# A nanobody against the helix and strand face of UPF0102 protein SY88_06555

The nanobody covered a surface of the bacterial UPF0102 protein SY88_06555 where a helix lies beside a β-strand, close to the end of the chain.

Target sequence: MTNKRQELGRKGEEIAASHLLKLGYRIIERNFRCRLGEIDMVAEEAGELVFVEVRTRSSHVFGLPEESVGWDKQARLRRLAQYYLISHRQSQCRCRFDVVSVTMDAQTGKKQVKVIKDAF

Starting nanobody: DVQLVESGGGLVQPGGSLRLSCAASGRPISGYVMGWFRQAPGKAREFVVAINPDGDSADAVSLEGRFTISRDNAKNTVYLQINSLRPEDTAVYYCASLVLEPTRGKSTYRFLSYWGQGTLVTVSS

This is the structural model for those sequences.
């Protein structure tokens, strides 16, 4: 039913993953799932555990995709991160939330990736 | 800063039920994620179930809903109800207080955990 949306999201995540690797991130896990939802990526960078939200948009004409994450989504991601930490990291650690905005420009065929560290 | 003491463990028969308690002191637990973990002899400690301050809970998928967490903030206590006990549930059960706190002056977080000493549950005929 939503195969086109799933494919757009999958392509965006692949582009984001490749970009983050070039920036020195080490990707630990993709598409972590639990009863409360899904985290797009979990990575390490600069000594911190990084929870990554990927935002993908196609056919962008006037500027960058929305970089902010709404309050409800922020709360859900914090809950998801806590469940990840409970399951995989039972000792103290530092962590953060990054947003990766991916725009695939249909007019030029170019891909634009922006990483917003410490997004929320 | 928070001290956790588990109680209520013991010997039970397969198919039975047991309620564990976790008494907290030092700080109120009302703002914290609380969880239960277990460790069988020779095995790694594994996640059982957690409850956030809002009352939402999630358990490990493999446990098939047999484990229910609840909290009583007035008594500063967390409970684990274990139903339909099986021999593989034999383990030391640990209570933990878990928090994801913002770092002052930054958009980063610290994951902090505090643990009790554990209470033994043995399931045997």
């Amino acid at each position: 039913m939503t195969n086109k949306r799933q494919e757009l999201g999958r392509k965006g995540e692949e582009i984001a993953a490749s970009h983050l690797l070039k920036l020195g991130y080490r990707i630990i896990e993709r598409n972590f799932r639990c009863r409360l939802g899904e985290i797009d990526m979990v990575a390490e960078e600069a000594g911190e555990l990084v929870f990554v939200e990927v935002r993908t948009r196609s056919s962008h004409v006037f500027g960058l995709p929305e970089e902010s994450v709404g309050w409800d989504k922020q709360a859900r991601l914090r809950r998801l991160a806590q469940y990840y930490l409970i399951s995989h990291r039972q000792s103290q650690c530092r962590c953060r939330f990054d947003v990766v905005s991916v725009t695939m420009d249909a007019q030029t065929g170019k891909k634009q990736v922006k990483v917003i560290k410490d997004a929320f | 800063d928070v001290q956790l003491v588990e109680s209520g463990g013991g010997l039970v028969q397969p198919g039975g039920s047991l309620r564990l308690s976790c008494a907290a002191s030092g700080r109120p637990i009302s703002g914290y994620v609380m969880g239960w973990f277990r460790q069988a002899p020779g095995k790694a400690r594994e996640f059982v179930v957690a409850i956030n301050p809002d009352g939402d809970s999630a358990d490990a998928v493999s446990l098939e809903g047999r484990f229910t967490i609840s909290r009583d903030n007035a008594k500063n206590t967390v409970y684990l109800q274990i139903n339909s006990l099986r021999p593989e549930d034999t383990a030391v059960y640990y209570c933990a207080s878990l928090v994801l706190e913002p770092t002052r002056g930054k958009s980063t977080y610290r994951f902090l955990s505090y643990w009790g000493q554990g209470t033994l549950v043995t399931v045997s005929s």

Residues are numbered sequentially along each chain, with no antibody numbering scheme. The binder's CDR3 ran along the target strand from Q92 to F97, while CDR1, CDR2 and the framework rested on the helix around Q82, Y83 and I86.

All structures and outcomes here were computed, not measured. Each variant was compared with the parent sequence, meaning the best design up to that point. Replacements were always in the binder, and their contact partners in the target.

## CDR3 along the strand

The first variant was T108->N + S113->G. T108 had packed against the target's R96, and S113 had hydrogen-bonded to the backbone of Q90. Incorporating the pair was predicted to reduce affinity. No reliable binding geometry emerged, so the loss could not be traced to either position.

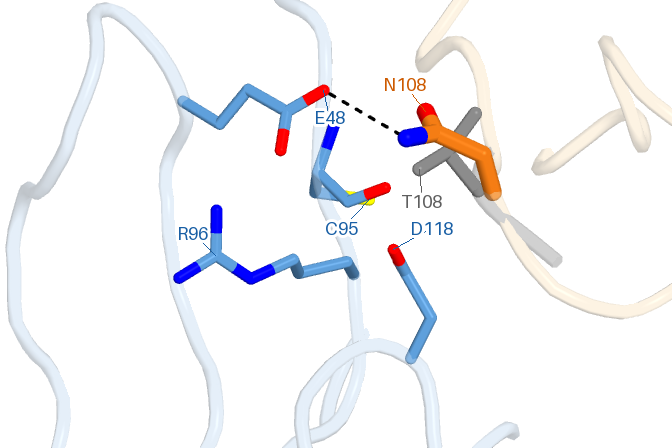
T108->N beside target E48, C95, R96 and D118, with the old side chain gray, the new one orange and the target's residues blue. These views use one predicted model apiece and draw its polar contacts as dashes; some don't hold up in repeat predictions, and the text doesn't count them.

L112->F changed a CDR3 leucine that lay against the target's Q92. This variant seemed, in the model, to bind less strongly than the parent sequence. The phenylalanine still met Q92, and binder V33, A58 and L98 picked up contacts, but L100 lost the target's F97. The larger ring may have shifted the loop without finding a new partner of its own.

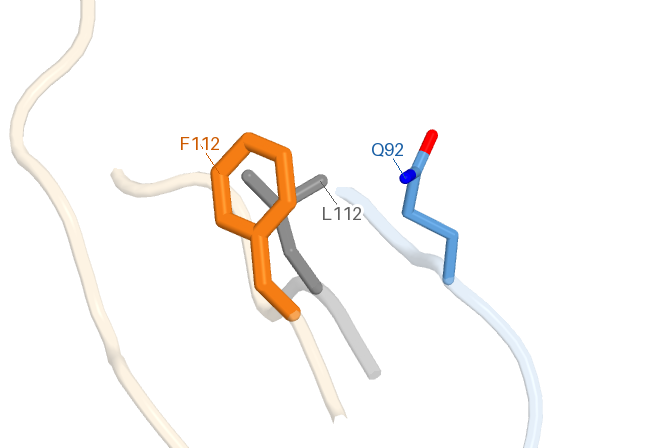
L112->F beside target Q92.

Next came V33->E + Y109->D. V33, in CDR1, had rested on the target's Q82. Y109 had hydrogen-bonded to R78, packed against R78, C95, F97 and F120, and paired its backbone with C95. The computed verdict was a large loss, with no dependable placement of the binder. Putting a small, charged side chain among hydrophobic residues at 109 was a plausible cause, though the glutamate could also have contributed.

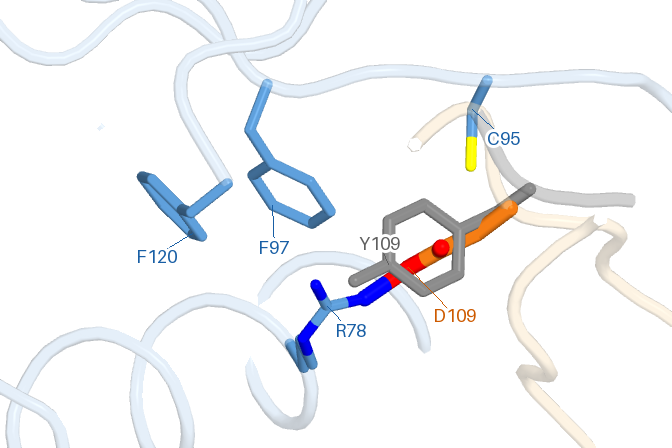
Y109->D among target R78, C95, F97 and F120.

R110->I replaced an arginine that only grazed the target's C93 and R94. Against the parent sequence, the predicted outcome was a loss. The isoleucine packed on Q92 and CDR2 gained contacts with L36 and Y83, but binder S113 lost its hydrogen bond to Q90. That suggested a small repositioning, and showed that a residue with little direct contact could still matter.

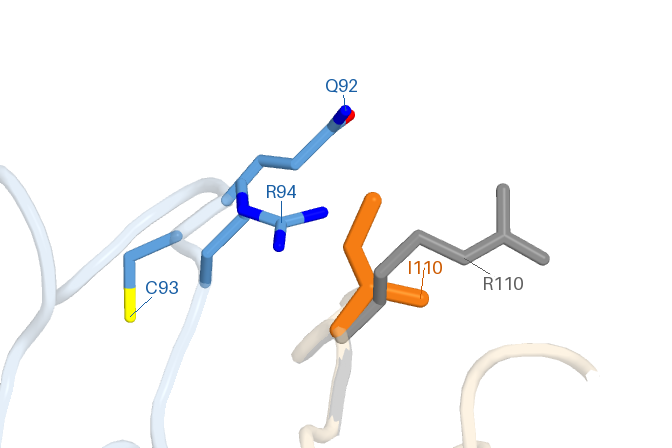
R110->I near target Q92, C93 and R94.

## Between the helix and the strand

In A58->Y + L100->F, the CDR2 alanine had touched the target's Y83, and the CDR3 leucine had sat among Q82, C95 and F97. Incorporating both was expected to boost affinity, and the variant became the parent sequence. Y58 reached I86 as well as Y83, while F100 kept the leucine's partners and added L85. Both rings probably filled space along the helix, and neither could be credited alone.

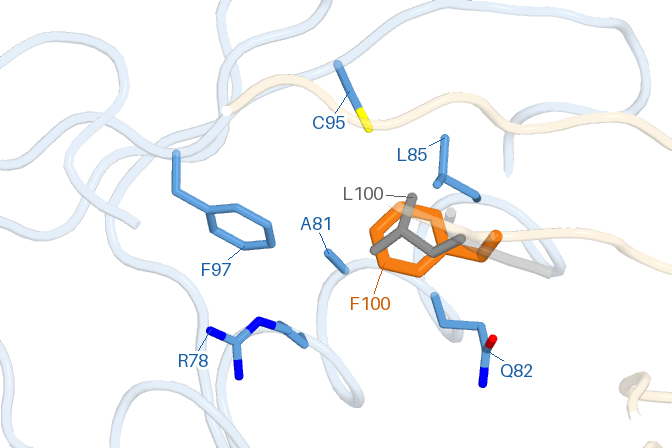
L100->F among target R78, A81, Q82, L85, C95 and F97.

S107->D + L112->N altered residues that lay against the target's D118 and Q92, respectively. The variant appeared to bind far less strongly than the parent sequence in the prediction. Both contacts persisted, so any explanation had to come from their chemistry. D107 brought a negative charge up to another aspartate, and N112 gave up hydrophobic surface; either might have been costly.

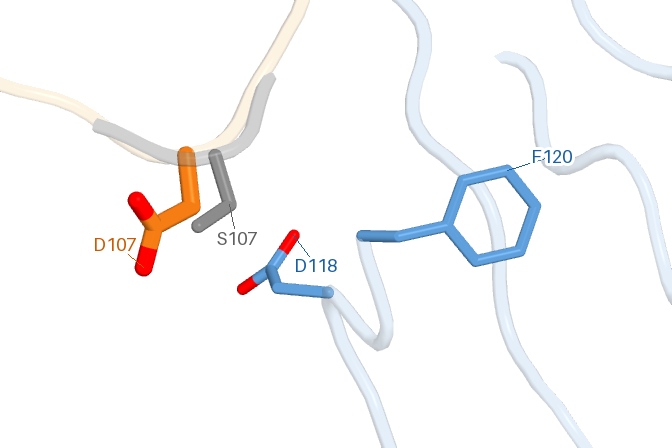
S107->D beside target D118 and F120.

R110->A + F111->M paired the lightly engaged arginine with a phenylalanine that packed on the target's L85, I86 and C93 and made a backbone hydrogen bond with C93. Here the modelled verdict was a heavy loss. A110 only brushed C93, and M111 only brushed Q92, with the backbone bond gone. Binder L98 gained helix contacts, but F47, S107 and Y109 each lost a partner. The loop had apparently loosened from the strand.

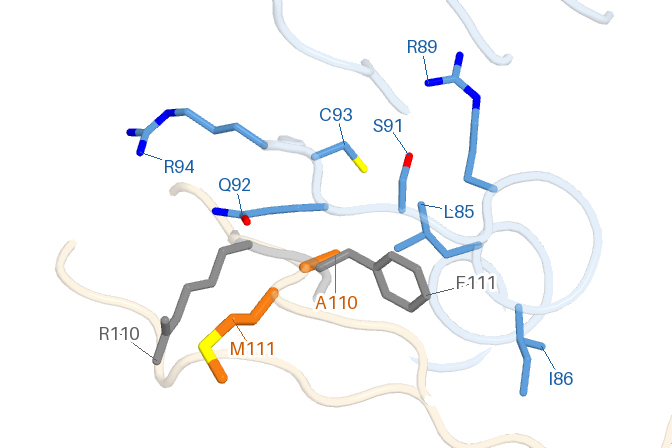
F111->M + R110->A near target L85, I86, R89, S91, Q92, C93 and R94.

F111->I changed that same phenylalanine, with its hold on the target's L85, I86 and C93, by itself. The predicted outcome relative to the parent sequence was a large loss. The model did not settle on a trustworthy complex, leaving no contacts to explain it.

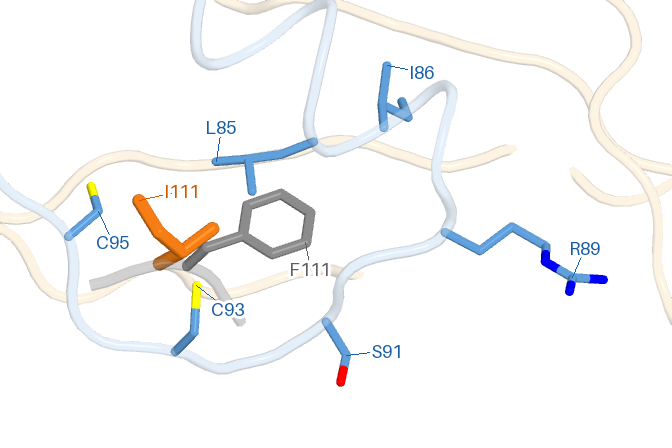
F111->I near target L85, I86, R89, S91, C93 and C95.

S107->N + F111->V returned to the serine beside the target's D118 and the phenylalanine between helix and strand. Together these replacements were predicted to raise affinity, and both were carried forward. N107 hydrogen-bonded to the backbone of D118 and packed on D118 and F120, which suited a neutral amide able to donate a hydrogen bond. V111 kept L85, C93 and the backbone pairing. Binder L98 gained Q82 and L85, and V33 gained I86 as F47 lost it. The two replacements were not tested separately, and the contacts did not explain why valine was accommodated when the similar isoleucine was not.

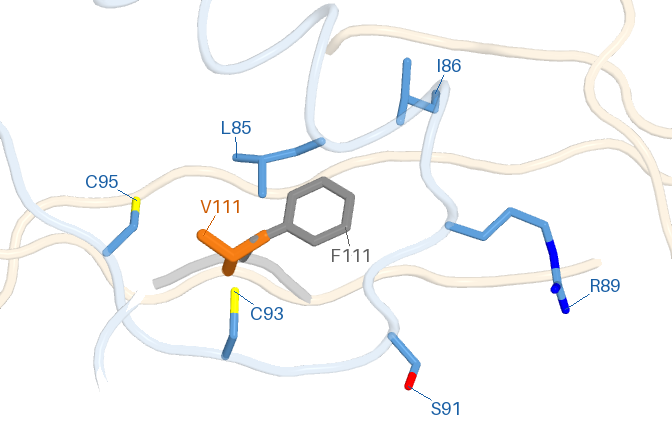
F111->V near target L85, I86, R89, S91, C93 and C95.

## CDR2 and the aromatic residues of CDR3

Y58->W + T108->G replaced a tyrosine that by now packed on the target's C34 and Y83, and a threonine that skimmed E48, C95, R96 and D118. The model suggested weaker binding than the parent sequence. W58 kept Y83 and exchanged C34 for L36. G108 made little contact, and its binder neighbours N107 and Y109 both lost the target's F120, perhaps because glycine made the loop more flexible.

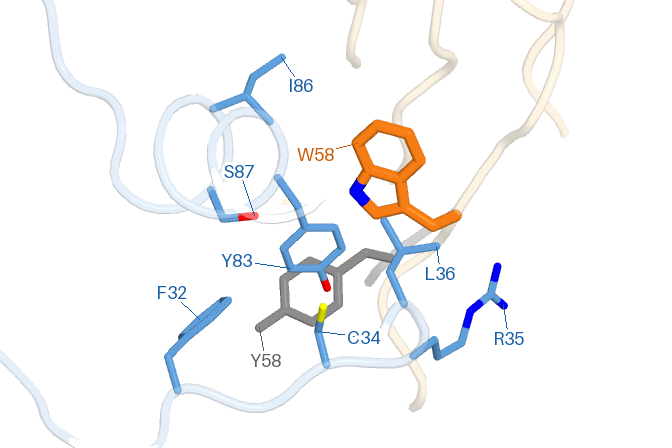
Y58->W near target F32, C34, R35, L36, Y83, I86 and S87.

In N52->G + F100->N, the CDR2 asparagine had lain against the target's Y83, and the phenylalanine against Q82, L85, C95 and F97. The prediction came out as a large loss. G52 made a backbone hydrogen bond to Y83, but N100 merely grazed Q82, and binder Y109 lost its packing on R78 and F120. A small polar group probably could not fill the hydrophobic space left by the ring.

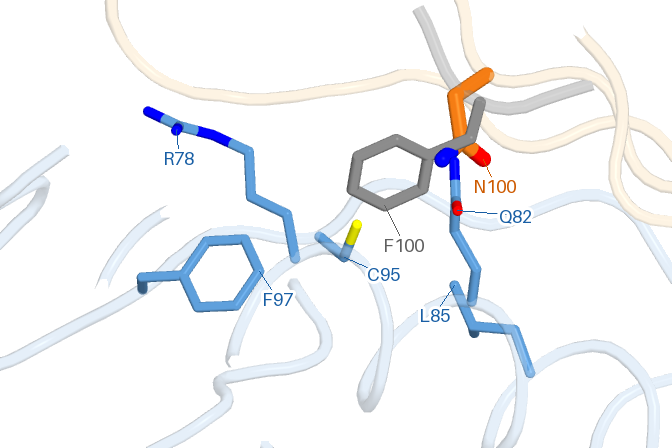
F100->N among target R78, Q82, L85, C95 and F97.

T103->M + Y109->L changed a threonine just within reach of the target's R94 and the tyrosine that engaged R78, C95, F97 and F120. Compared with the parent sequence, the expected result was a loss. M103 packed on R94, and binder N107 and T108 formed additional hydrogen bonds with D118. L109, however, retained only C95, and binder F100 lost F97. Leucine lacks both the broad ring and the hydroxyl, so hydrophobicity alone seemed insufficient here.

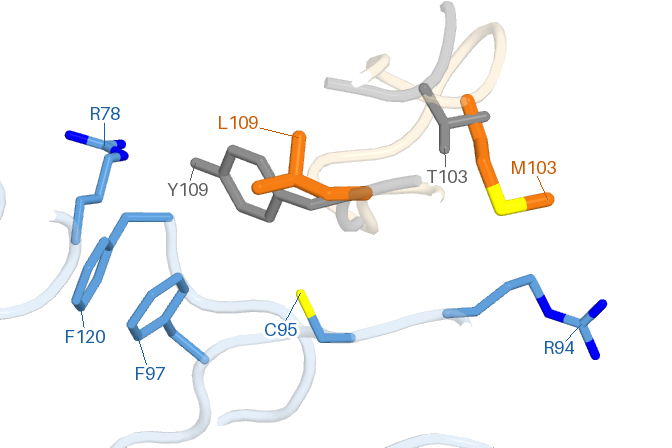
Y109->L + T103->M near target R78, R94, C95, F97 and F120.

N52->L + F100->S again altered the asparagine on the target's Y83 and the ring wedged among Q82, L85, C95 and F97. Making both replacements was predicted to lower affinity. L52 packed on R79, while S100 had no lasting contact. Binder Y58 and T108 each gained an interaction, but L98 lost Q82 and Y109 lost its packing on R78. This fitted the idea that a bulky residue at 100 supported its neighbours.

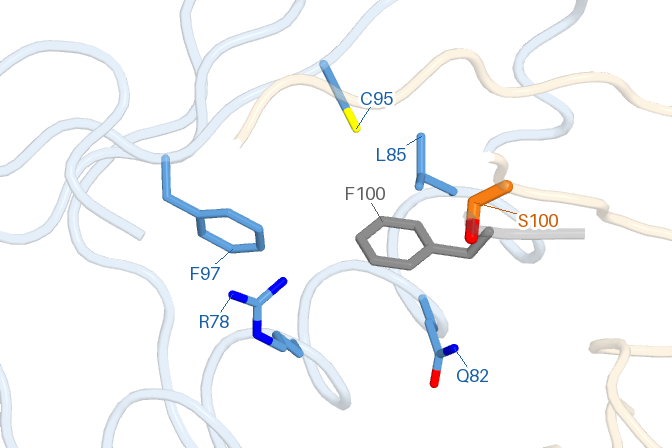
F100->S among target R78, Q82, L85, C95 and F97.

## The margins of the interface

T108->K replaced the threonine that sat loosely near the target's E48, C95, R96 and D118. In the model, this variant bound about as strongly as the parent sequence, which was retained. The lysine formed salt bridges with E48 and D118 but also approached the positive R96. Repulsion, along with the cost of shedding water from the charges, may have cancelled the attraction.

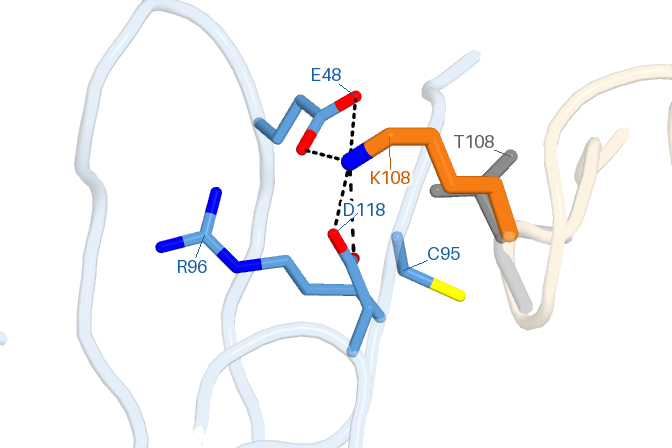
T108->K beside target E48, C95, R96 and D118.

F100->N + L112->I changed the ring that bridged the target's helix and strand, and the leucine on Q92. The computed verdict was a severe loss, and no credible complex was obtained. This agreed with the earlier polar replacements at 100, although the isoleucine's share was unknown.

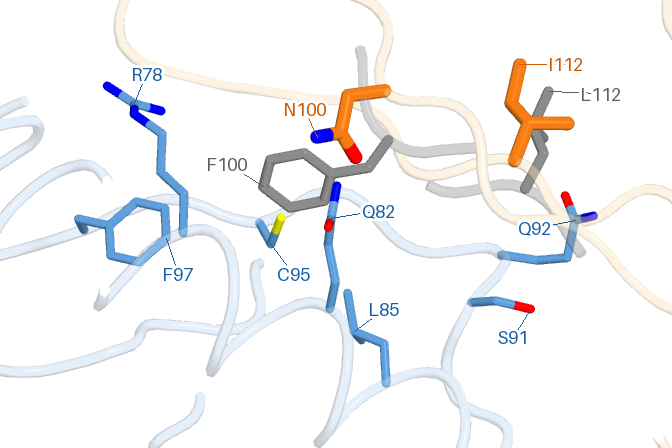
F100->N + L112->I near target R78, Q82, L85, S91, Q92, C95 and F97.

N52->D + T108->K replaced the asparagine against the target's Y83 and the loosely placed threonine near E48 and D118. With the parent sequence as reference, the predicted outcome was a gain, and both replacements were kept. D52 formed a salt bridge with R79. K108 again bridged E48 and D118 close to R96, while binder Y109 lost its packing on C95. Since the lysine alone had been neutral in the same background, the gain pointed to the aspartate, though it might have depended on the lysine being present.

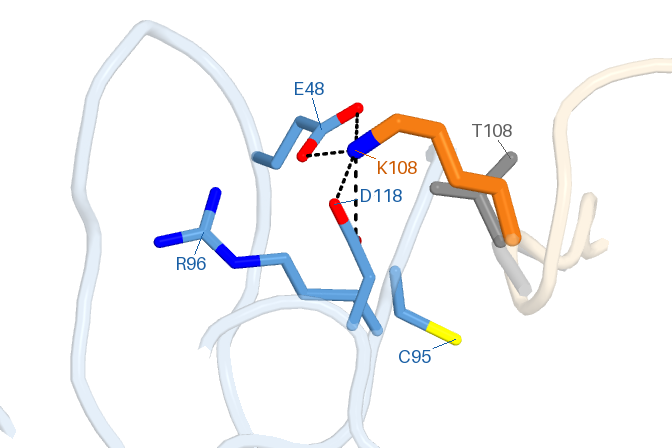
T108->K, here in the variant with N52->D, beside target E48, C95, R96 and D118.

S113->L changed a serine that by this stage only brushed the target's Q90 and S91. Introducing the leucine was predicted to increase affinity, and this became the parent sequence. L113 packed on I86, R89 and S91 and hydrogen-bonded to S91 through its backbone, while binder V111 added a backbone bond with Q92. The larger side chain probably covered exposed surface at the end of the helix and steadied the strand pairing.

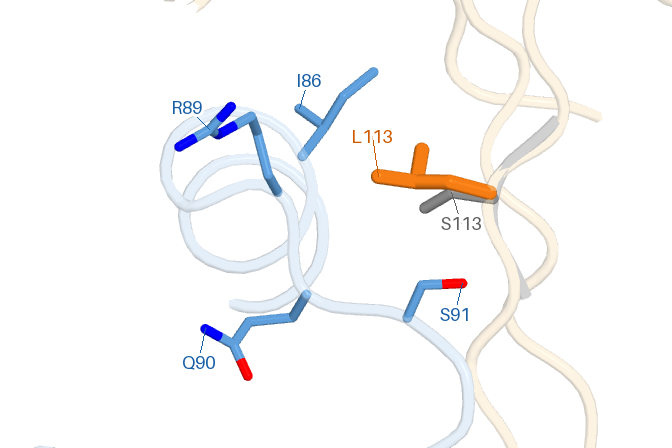
S113->L near target I86, R89, Q90 and S91.

N107->G + K108->A removed the amide that engaged the target's D118 and F120, and the lysine that bridged E48 and D118. The variant was modelled as binding less strongly than the parent sequence. Both new residues made only glancing contact, and binder Y109 lost its packing and hydrogen bond with F120. This stretch of CDR3 had probably helped hold the tyrosine against the end of the target chain.

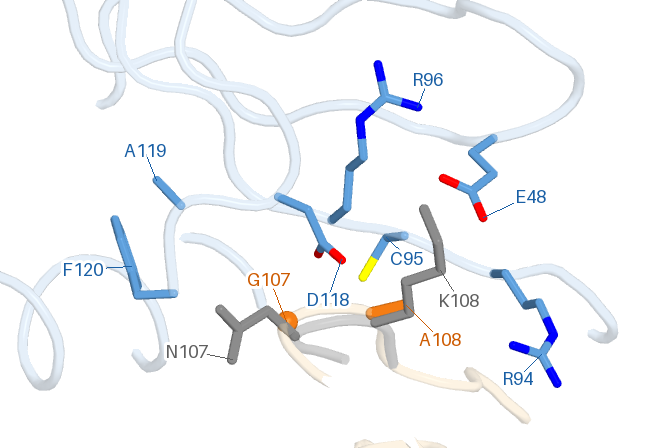
K108->A + N107->G near target E48, R94, C95, R96, D118, A119 and F120.

## The complete interface

The best design carried N52->D + A58->Y + L100->F + S107->N + T108->K + F111->V + S113->L. It was predicted to bind far better than the starting nanobody, and its interface was modelled with confidence.

Final nanobody: DVQLVESGGGLVQPGGSLRLSCAASGRPISGYVMGWFRQAPGKAREFVVAIDPDGDSYDAVSLEGRFTISRDNAKNTVYLQINSLRPEDTAVYYCASLVFEPTRGKNKYRVLLYWGQGTLVTVSS

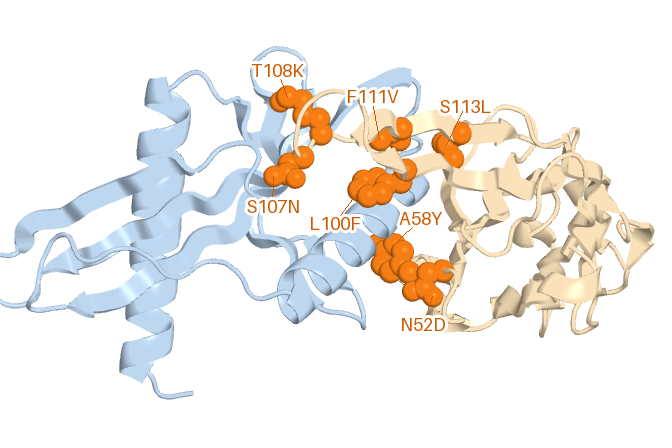
The final complex, with the target pale blue, the binder pale orange and the side chains that differ from the start as orange spheres.

The predictions favored a CDR3 that paired its backbone with the target's Q92, C93 and C95 and placed aromatic side chains between strand and helix. Binder F100 covered Q82, L85, C95 and F97, while Y109 packed on F97 and F120 and hydrogen-bonded to R78. Position 111 accommodated phenylalanine or, alongside N107, valine. Leucine at 113 covered the end of the helix, and tyrosine at 58 lay against Y83.

Around that core, the models favored complementary polar groups: an aspartate at binder position 52 facing the target's R79, and a neutral hydrogen-bond donor at 107 for the backbone of D118. Lysine at 108 made salt bridges but brought no predicted gain alone.

The predictions argued against small polar residues at 100, loss of the tyrosine at 109, an acid at 107 and glycine at 107 or 108, although all of these were tested with a second replacement. They also disfavored isoleucine or methionine at 111, and every variant that disturbed R110 or L112 was computed to bind more weakly despite the modest contacts of those two residues.